Designing a minibinder against RsmD

A valine sits among the polar side chains of one helix in the site studied here, next to loops and strands. The target is RsmD from Eubacteriales, a methyltransferase that modifies a guanine in 16S rRNA, and the binder is a helical protein of 67 residues. None of these binders has been made or assayed, so every structure and binding effect is a prediction.

Target sequence: MRVISGSARGHKLKSPRGMATRPTSDRIKESLFNIIAAHVPGSYVLDLFAGTGALGIESLSRGAKFADFVEKNSSTARIISENLVHTKLSDRAKVHVCDWKDYINRRYNSTCKYDIIFMDPPYGKDFIVPVLKEIASKNMLNDDGMIIVERDNTDIIPDVIEDLDVMREQKYGRTVLTFIKKKIK

Starting binder: HRPLTEEEEEENRKIYAIMEVLSAIMKRLISLKDEAEEDGDDEAAERFVRAFDATLQLYQYYQDLLK

Here is the predicted structure of the unmutated complex.
Amino acid sequence: MRVISGSARGHKLKSPRGMATRPTSDRIKESLFNIIAAHVPGSYVLDLFAGTGALGIESLSRGAKFADFVEKNSSTARIISENLVHTKLSDRAKVHVCDWKDYINRRYNSTCKYDIIFMDPPYGKDFIVPVLKEIASKNMLNDDGMIIVERDNTDIIPDVIEDLDVMREQKYGRTVLTFIKKKIK
Amino acid sequence: HRPLTEEEEEENRKIYAIMEVLSAIMKRLISLKDEAEEDGDDEAAERFVRAFDATLQLYQYYQDLLK
Repeated sequence: MRVISGSARGHKLKSPRGMATRPTSDRIKESLFNIIAAHVPGSYVLDLFAGTGALGIESLSRGAKFADFVEKNSSTARIISENLVHTKLSDRAKVHVCDWKDYINRRYNSTCKYDIIFMDPPYGKDFIVPVLKEIASKNMLNDDGMIIVERDNTDIIPDVIEDLDVMREQKYGRTVLTFIKKKIK
Repeated sequence: HRPLTEEEEEENRKIYAIMEVLSAIMKRLISLKDEAEEDGDDEAAERFVRAFDATLQLYQYYQDLLK
């Protein structure tokens, strides 16, 4: 996995050793960032279920203002910090070693909302809908912001969850990117 | 929130300078850890990981002081 574009273009990102992971391919990541290109510069980004931090780091490289990375596993979270050091992006990033729900509860009533939220939870573990409900109920998304969910094509997302609507889906074989925004008021 | 004062901006610049040094130290510690792992010296690699973690804690302390 490498940074595709921006200030850190070409840097290789370290991955967890010996783990069976489903990393976003460079082609899927390139296609994703082509779709959201206008939203990334100056954005405040949350990489929820960050893994190696590939999506948040790509956002920072392309001009995101700041990125919060949430990762429950401490050794995986250290890999995110190492990748931020190698790409020289640490000063616009913060890594939180905690569960996604604890992070969202900690941010309740925060004055800082996100423009882009990435979600790549473990496939087939029914995390997607509960996480989306918590993001919506805690009002973590700016009015013009979006949530991007990476899912297996067998995972089901309702078209509407609270004040969130599915606006677009992009399929890459078994991987589906689902783009979600707040309802128009 | 009001704009930062000149004094607050100057204090931030000092904090960023410290963070830059800590980042350089962390980069060196990663390199030393990787060399130790390649050499099979697990005890040295573990010491470098501990030093990295301690340096990261200090980096985050200063990051939290930014205005």

Mutations are always in the binder, and each round modifies the running best. The starting design has no reliable placement on the target.

Round 1 makes L56→A, shortening a leucine in the binder's second helix that has no assignable contacts. The variant is expected to be a weaker binder. It too lacks a reliable placement, so contacts cannot explain the difference.

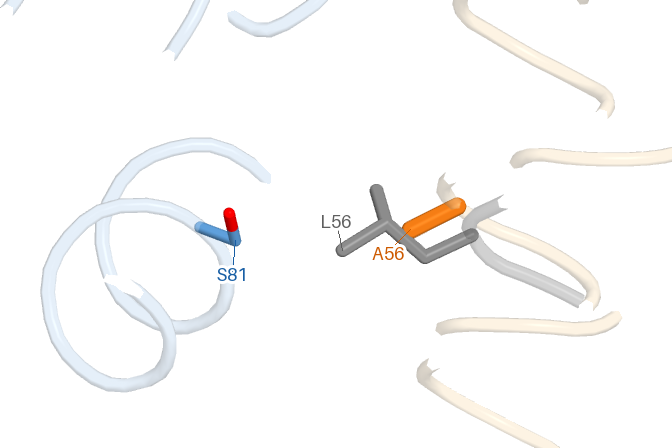
L56→A near target S81, with the old side chain gray, the new one orange and the target blue. Each close-up shows one of several predicted models, with close polar atoms joined by dashes; a bond that most other predictions lack is treated as absent in the text.

Round 2 tries D53→W on the same helix, where the aspartate likewise has no defined partner. Trading its charge for a bulky ring is computed to be unfavorable. The binding mode stays uncertain, and the starting design remains the running best.

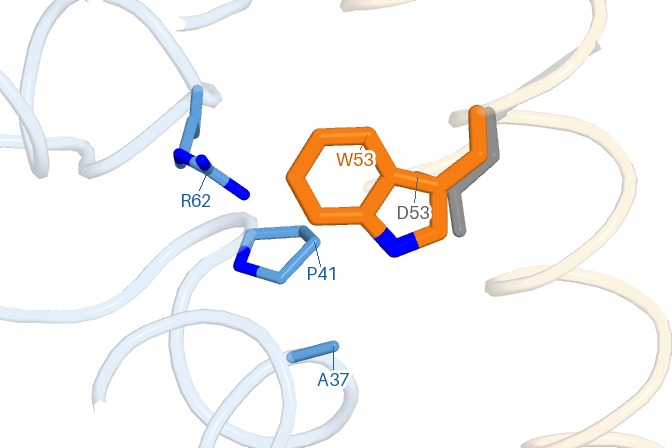
D53→W with target A37, P41 and R62, the old binder overlaid on the new pose.

Round 3 brings Q60→Y, at another second-helix position without a known partner. This is predicted to boost binding and becomes the running best. The tyrosine lies against target K94 and hydrogen-bonds to the backbone of target V95. A ring resting on the lysine's hydrocarbon stem, with its hydroxyl reaching a strand, plausibly anchors the binder.

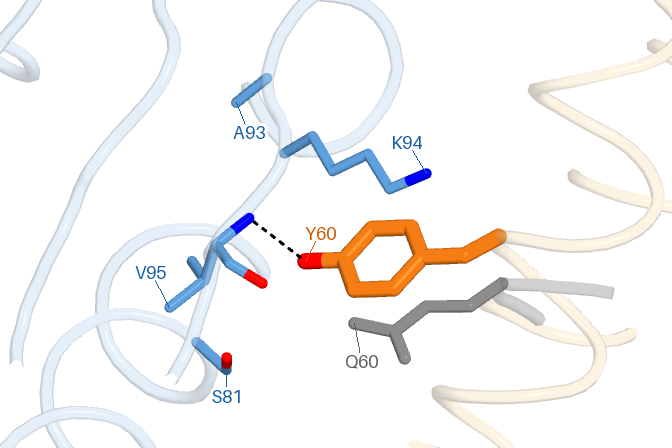
Q60→Y with target S81, A93, K94 and V95.

Round 4 pairs E35→K, at a first-helix position with no lasting target contact, with V49→N, at a second-helix valine resting against target R78. The result is expected to be a much stronger binder, and both mutations are kept. K35 still has no partner, while N49 stays against R78. An amide may suit that charged neighbor better than valine, but the contacts are unchanged and neither mutation can be credited alone.

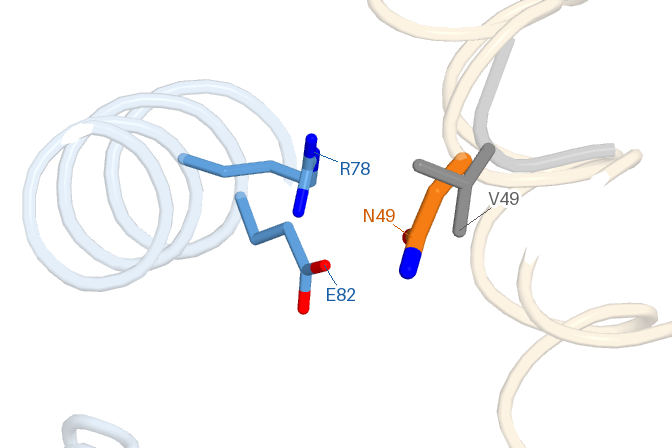
V49→N with target R78 and E82.

Round 5 combines L56→Y and D64→N in the second helix. L56 only grazes target S81, and D64 forms a salt bridge with target K94. Together they are predicted to diminish binding sharply, and the binder no longer docks reliably. Neutralizing D64 removes a charge pair and tyrosine may crowd the interface; either could be responsible.

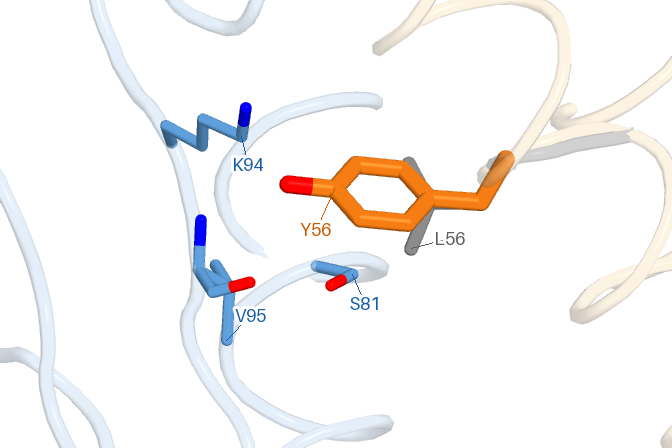
L56→Y with target S81, K94 and V95, overlaid on the earlier pose.

Round 6 makes D34→I, F52→I, D53→K and D64→E. Binder D34 pairs with target K14 while lying near the like-charged E82, and binder F52 rests on target R78 and S81. D53 and D64 form salt bridges with target R78 and K94, respectively. The set is computed to be strongly unfavorable, leaving no dependable pose. Placing a lysine opposite an arginine is one suspect, though losing the ring or the D34 charge could matter as much.

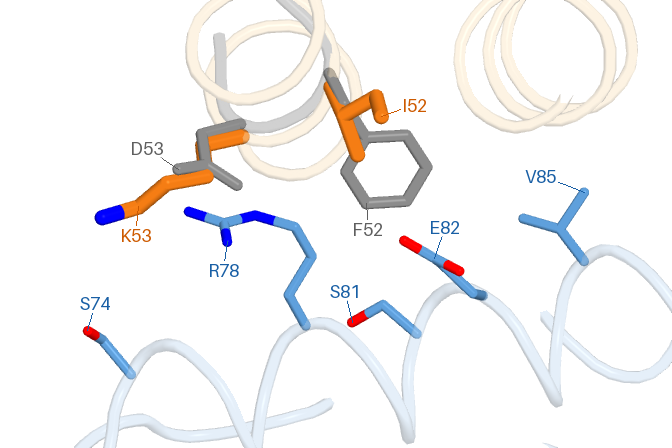
F52→I and D53→K with target S74, R78, S81, E82 and V85, overlaid on the earlier pose.

Round 7 introduces K14→R, K27→E, E37→R and Y59→F. The binder's K14 and E37 have no persistent target contacts, and its K27 leans on target V85. Y59 touches target S90 and hydrogen-bonds to the backbone of target D91. The variant is expected to be a stronger binder and becomes the running best. E27 keeps V85 and adds a salt bridge to target K88, F59 lies on S90 and D91 without the hydrogen bond, and binder F52 now reaches V85. Neither new arginine finds a partner. The added charge pair is a plausible contributor, though it is not isolated.

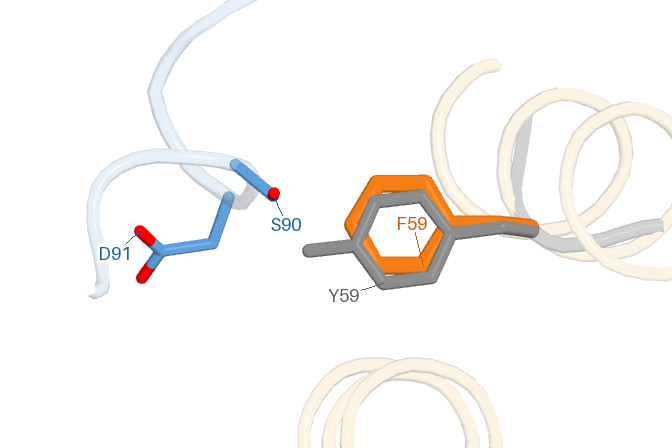
Y59→F with target S90 and D91.

Round 8 tests Y16→R, E27→R, R37→Q and N49→D. Y16 brushes target D91, E27 contacts target V85 and K88, R37 has no partner, and N49 rests on target R78. The combination is predicted to diminish binding. R16 and Q37 make no steady contact, and R27 keeps V85 but loses the salt bridge. D49 gains a salt bridge with R78 but sits near target E82, where repulsion may offset the gain.

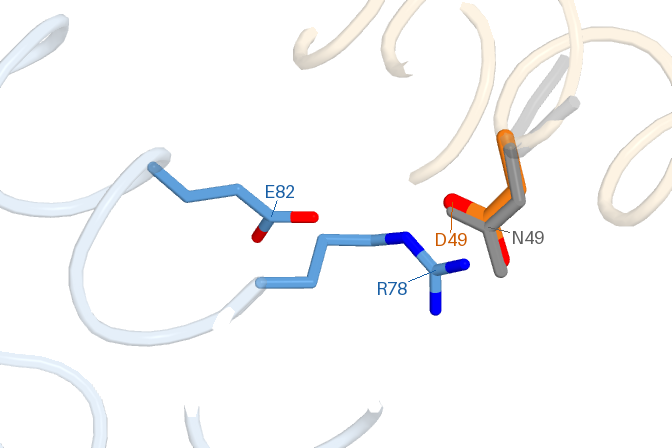
N49→D with target R78 and E82.

Round 9 makes E27→Q and K33→E in the first helix. E27 touches target V85 and pairs with K88, while K33 pairs with target E82 close to the like-charged target K14. A weaker binder is expected. Q27 retains only V85, and E33 pairs with target R78 but lies near E82, while binder N49 loses touch with R78. As in round 8, reaching the arginine brings an acid near E82 and comes alongside loss of the K88 bridge, so the costs cannot be separated.

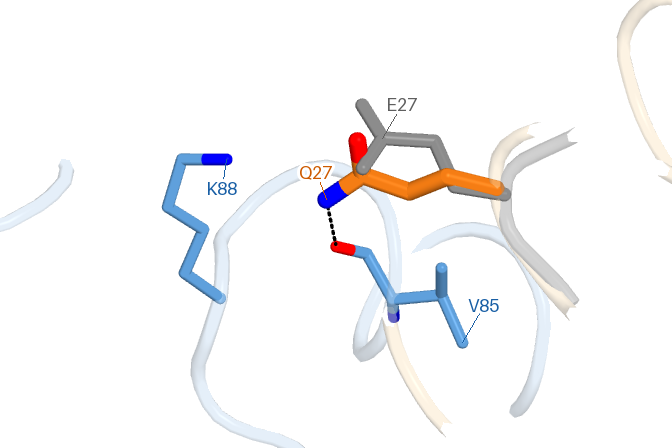
E27→Q with target V85 and K88.

Round 10 tries I30→K, replacing a first-helix isoleucine nestled against target E82, V85 and H86. The change is computed to be highly unfavorable, and no reliable pose remains. Even with a glutamate nearby, this spot probably needs a nonpolar side chain to cover the valine and is a costly place to bury a charge.

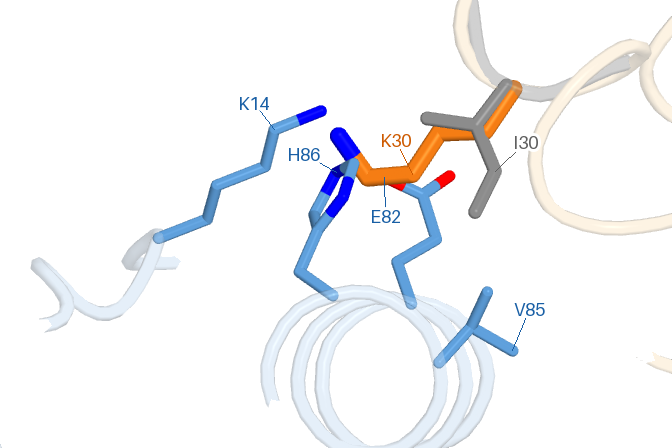
I30→K with target K14, E82, V85 and H86, overlaid on the earlier pose.

Round 11 makes Q63→Y in the second helix. The glutamine touches target F66 and hydrogen-bonds to the backbone of target A93. Tyrosine is predicted to diminish binding greatly, leaving the docking uncertain. A rigid ring probably cannot reproduce the slender amide's reach to that backbone.

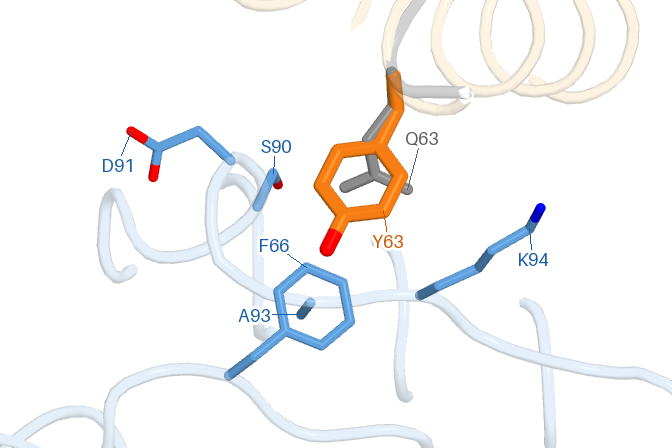
Q63→Y with target F66, S90, D91, A93 and K94, overlaid on the earlier pose.

Round 12 couples K33→R with Y60→N. K33 pairs with target E82 near target K14, and Y60 holds target K94 and the V95 backbone. This variant is expected to be a far weaker binder. R33 keeps the lysine's contacts, but N60 has no steady partner, and binder F52 and Q63 slip off target V85 and F66, respectively. The pattern suggests that asparagine is too short to replace the tyrosine.

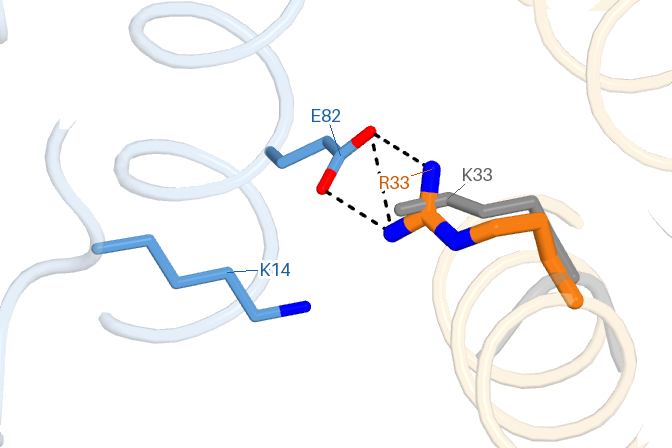
K33→R with target K14 and E82.

Round 13 tests D53→E and Q63→M. D53 pairs with target R78, and Q63 contacts target F66 and the A93 backbone. The pair is computed to be very unfavorable, with no trustworthy pose. Methionine, like tyrosine, lacks the amide, which fits a need for that hydrogen bond, but the longer acid at position 53 may also contribute.

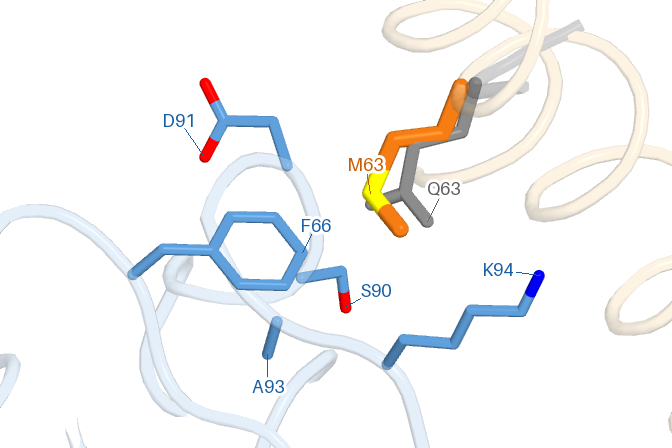
Q63→M with target F66, S90, D91, A93 and K94, overlaid on the earlier pose.

Round 14 makes E27→P, I30→F, K33→L and F59→L. On the target, E27 touches V85 and K88, I30 covers E82, V85 and H86, K33 pairs with E82, and F59 rests on S90 and D91. Together these are predicted to diminish binding severely, and the placement becomes unreliable. Proline may distort the first helix, phenylalanine may overfill the isoleucine's space, and both charged side chains are gone, so no single cause stands out.

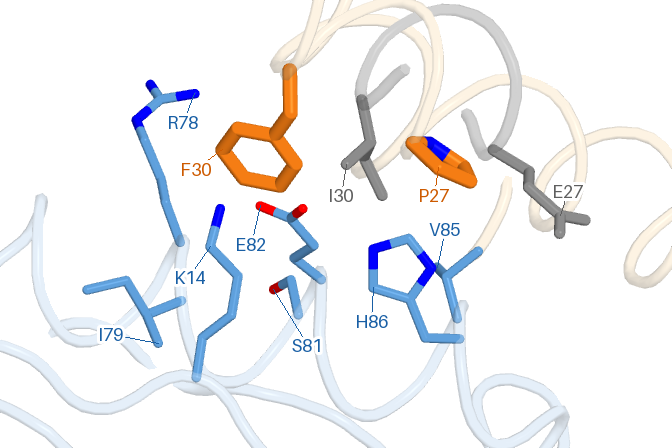
I30→F and E27→P with target K14, R78, I79, S81, E82, V85 and H86, overlaid on the earlier pose.

Round 15 tries Y60→W, enlarging the ring that lies on target K94 and hydrogen-bonds to the V95 backbone. The variant is expected to be a much weaker binder. Tryptophan touches both residues but makes no hydrogen bond, and binder F52 leaves target V85. Considering glutamine and asparagine too, this position seems to need a ring and a well-placed hydroxyl together.

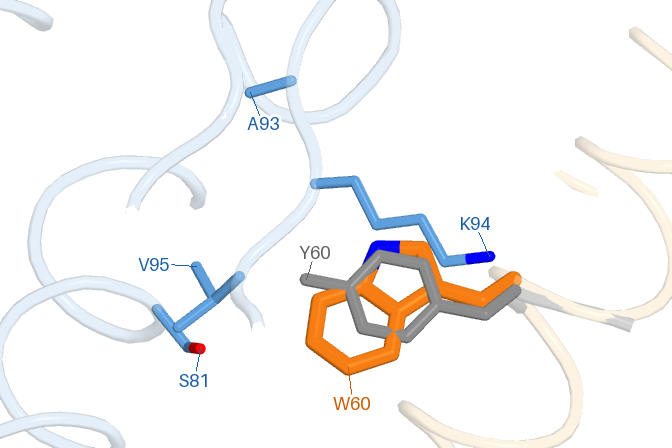
Y60→W with target S81, A93, K94 and V95.

Round 16 makes K33→R alone, at the lysine that pairs with target E82 near target K14. It is computed to be about neutral, and the running best stands. Arginine keeps both relationships, although binder F52 again loses target V85. That contact therefore seems dispensable, and the predicted drop in round 12 most likely comes from Y60→N.

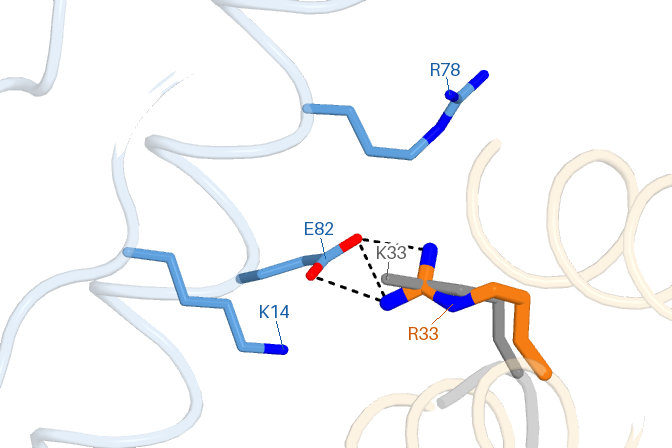
K33→R with target K14, R78 and E82.

The best design overall comes from round 7 and carries K14→R, K27→E, E35→K, E37→R, V49→N, Y59→F and Q60→Y. It has a confidently modelled interface and is expected to be a far stronger binder than the start.

Final binder: HRPLTEEEEEENRRIYAIMEVLSAIMERLISLKDKAREDGDDEAAERFNRAFDATLQLFYYYQDLLK

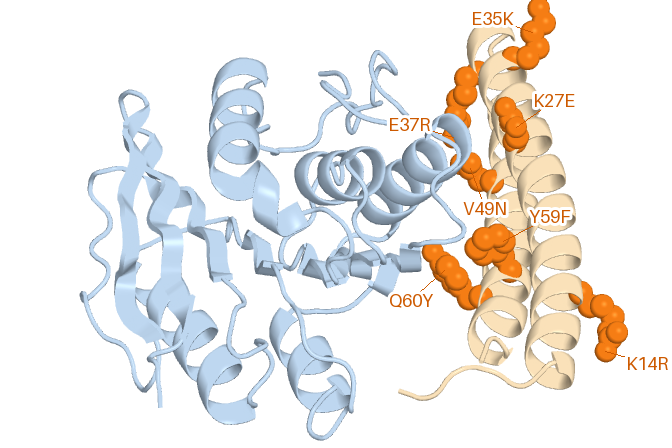
The final complex, with the target pale blue, the binder pale orange and the mutated side chains as orange spheres.

The predictions favor a binder that covers the target's helix while hydrogen-bonding to the neighboring strand backbone. The clearest preferences are tyrosine at binder position 60, against target K94 and V95; glutamine at 63, against target F66 and A93; and a nonpolar residue such as isoleucine at 30, over target V85. Binder M26 and F52 add cover on that helix, and M19 and F59 lie on the target loop around D91, though none is tested alone.

Around these contacts, the predictions favor complementary charges, mostly on evidence from combined mutations. Acids at binder positions 27, 34, 53 and 64 meet target K88, K14, R78 and K94, respectively. Lysine or arginine at 33 meets target E82, and a neutral asparagine at 49 sits by target R78. The changes to avoid are lysine at 30, replacements at 60 or 63 that give up the backbone hydrogen bonds and, more tentatively, extra acids near target E82.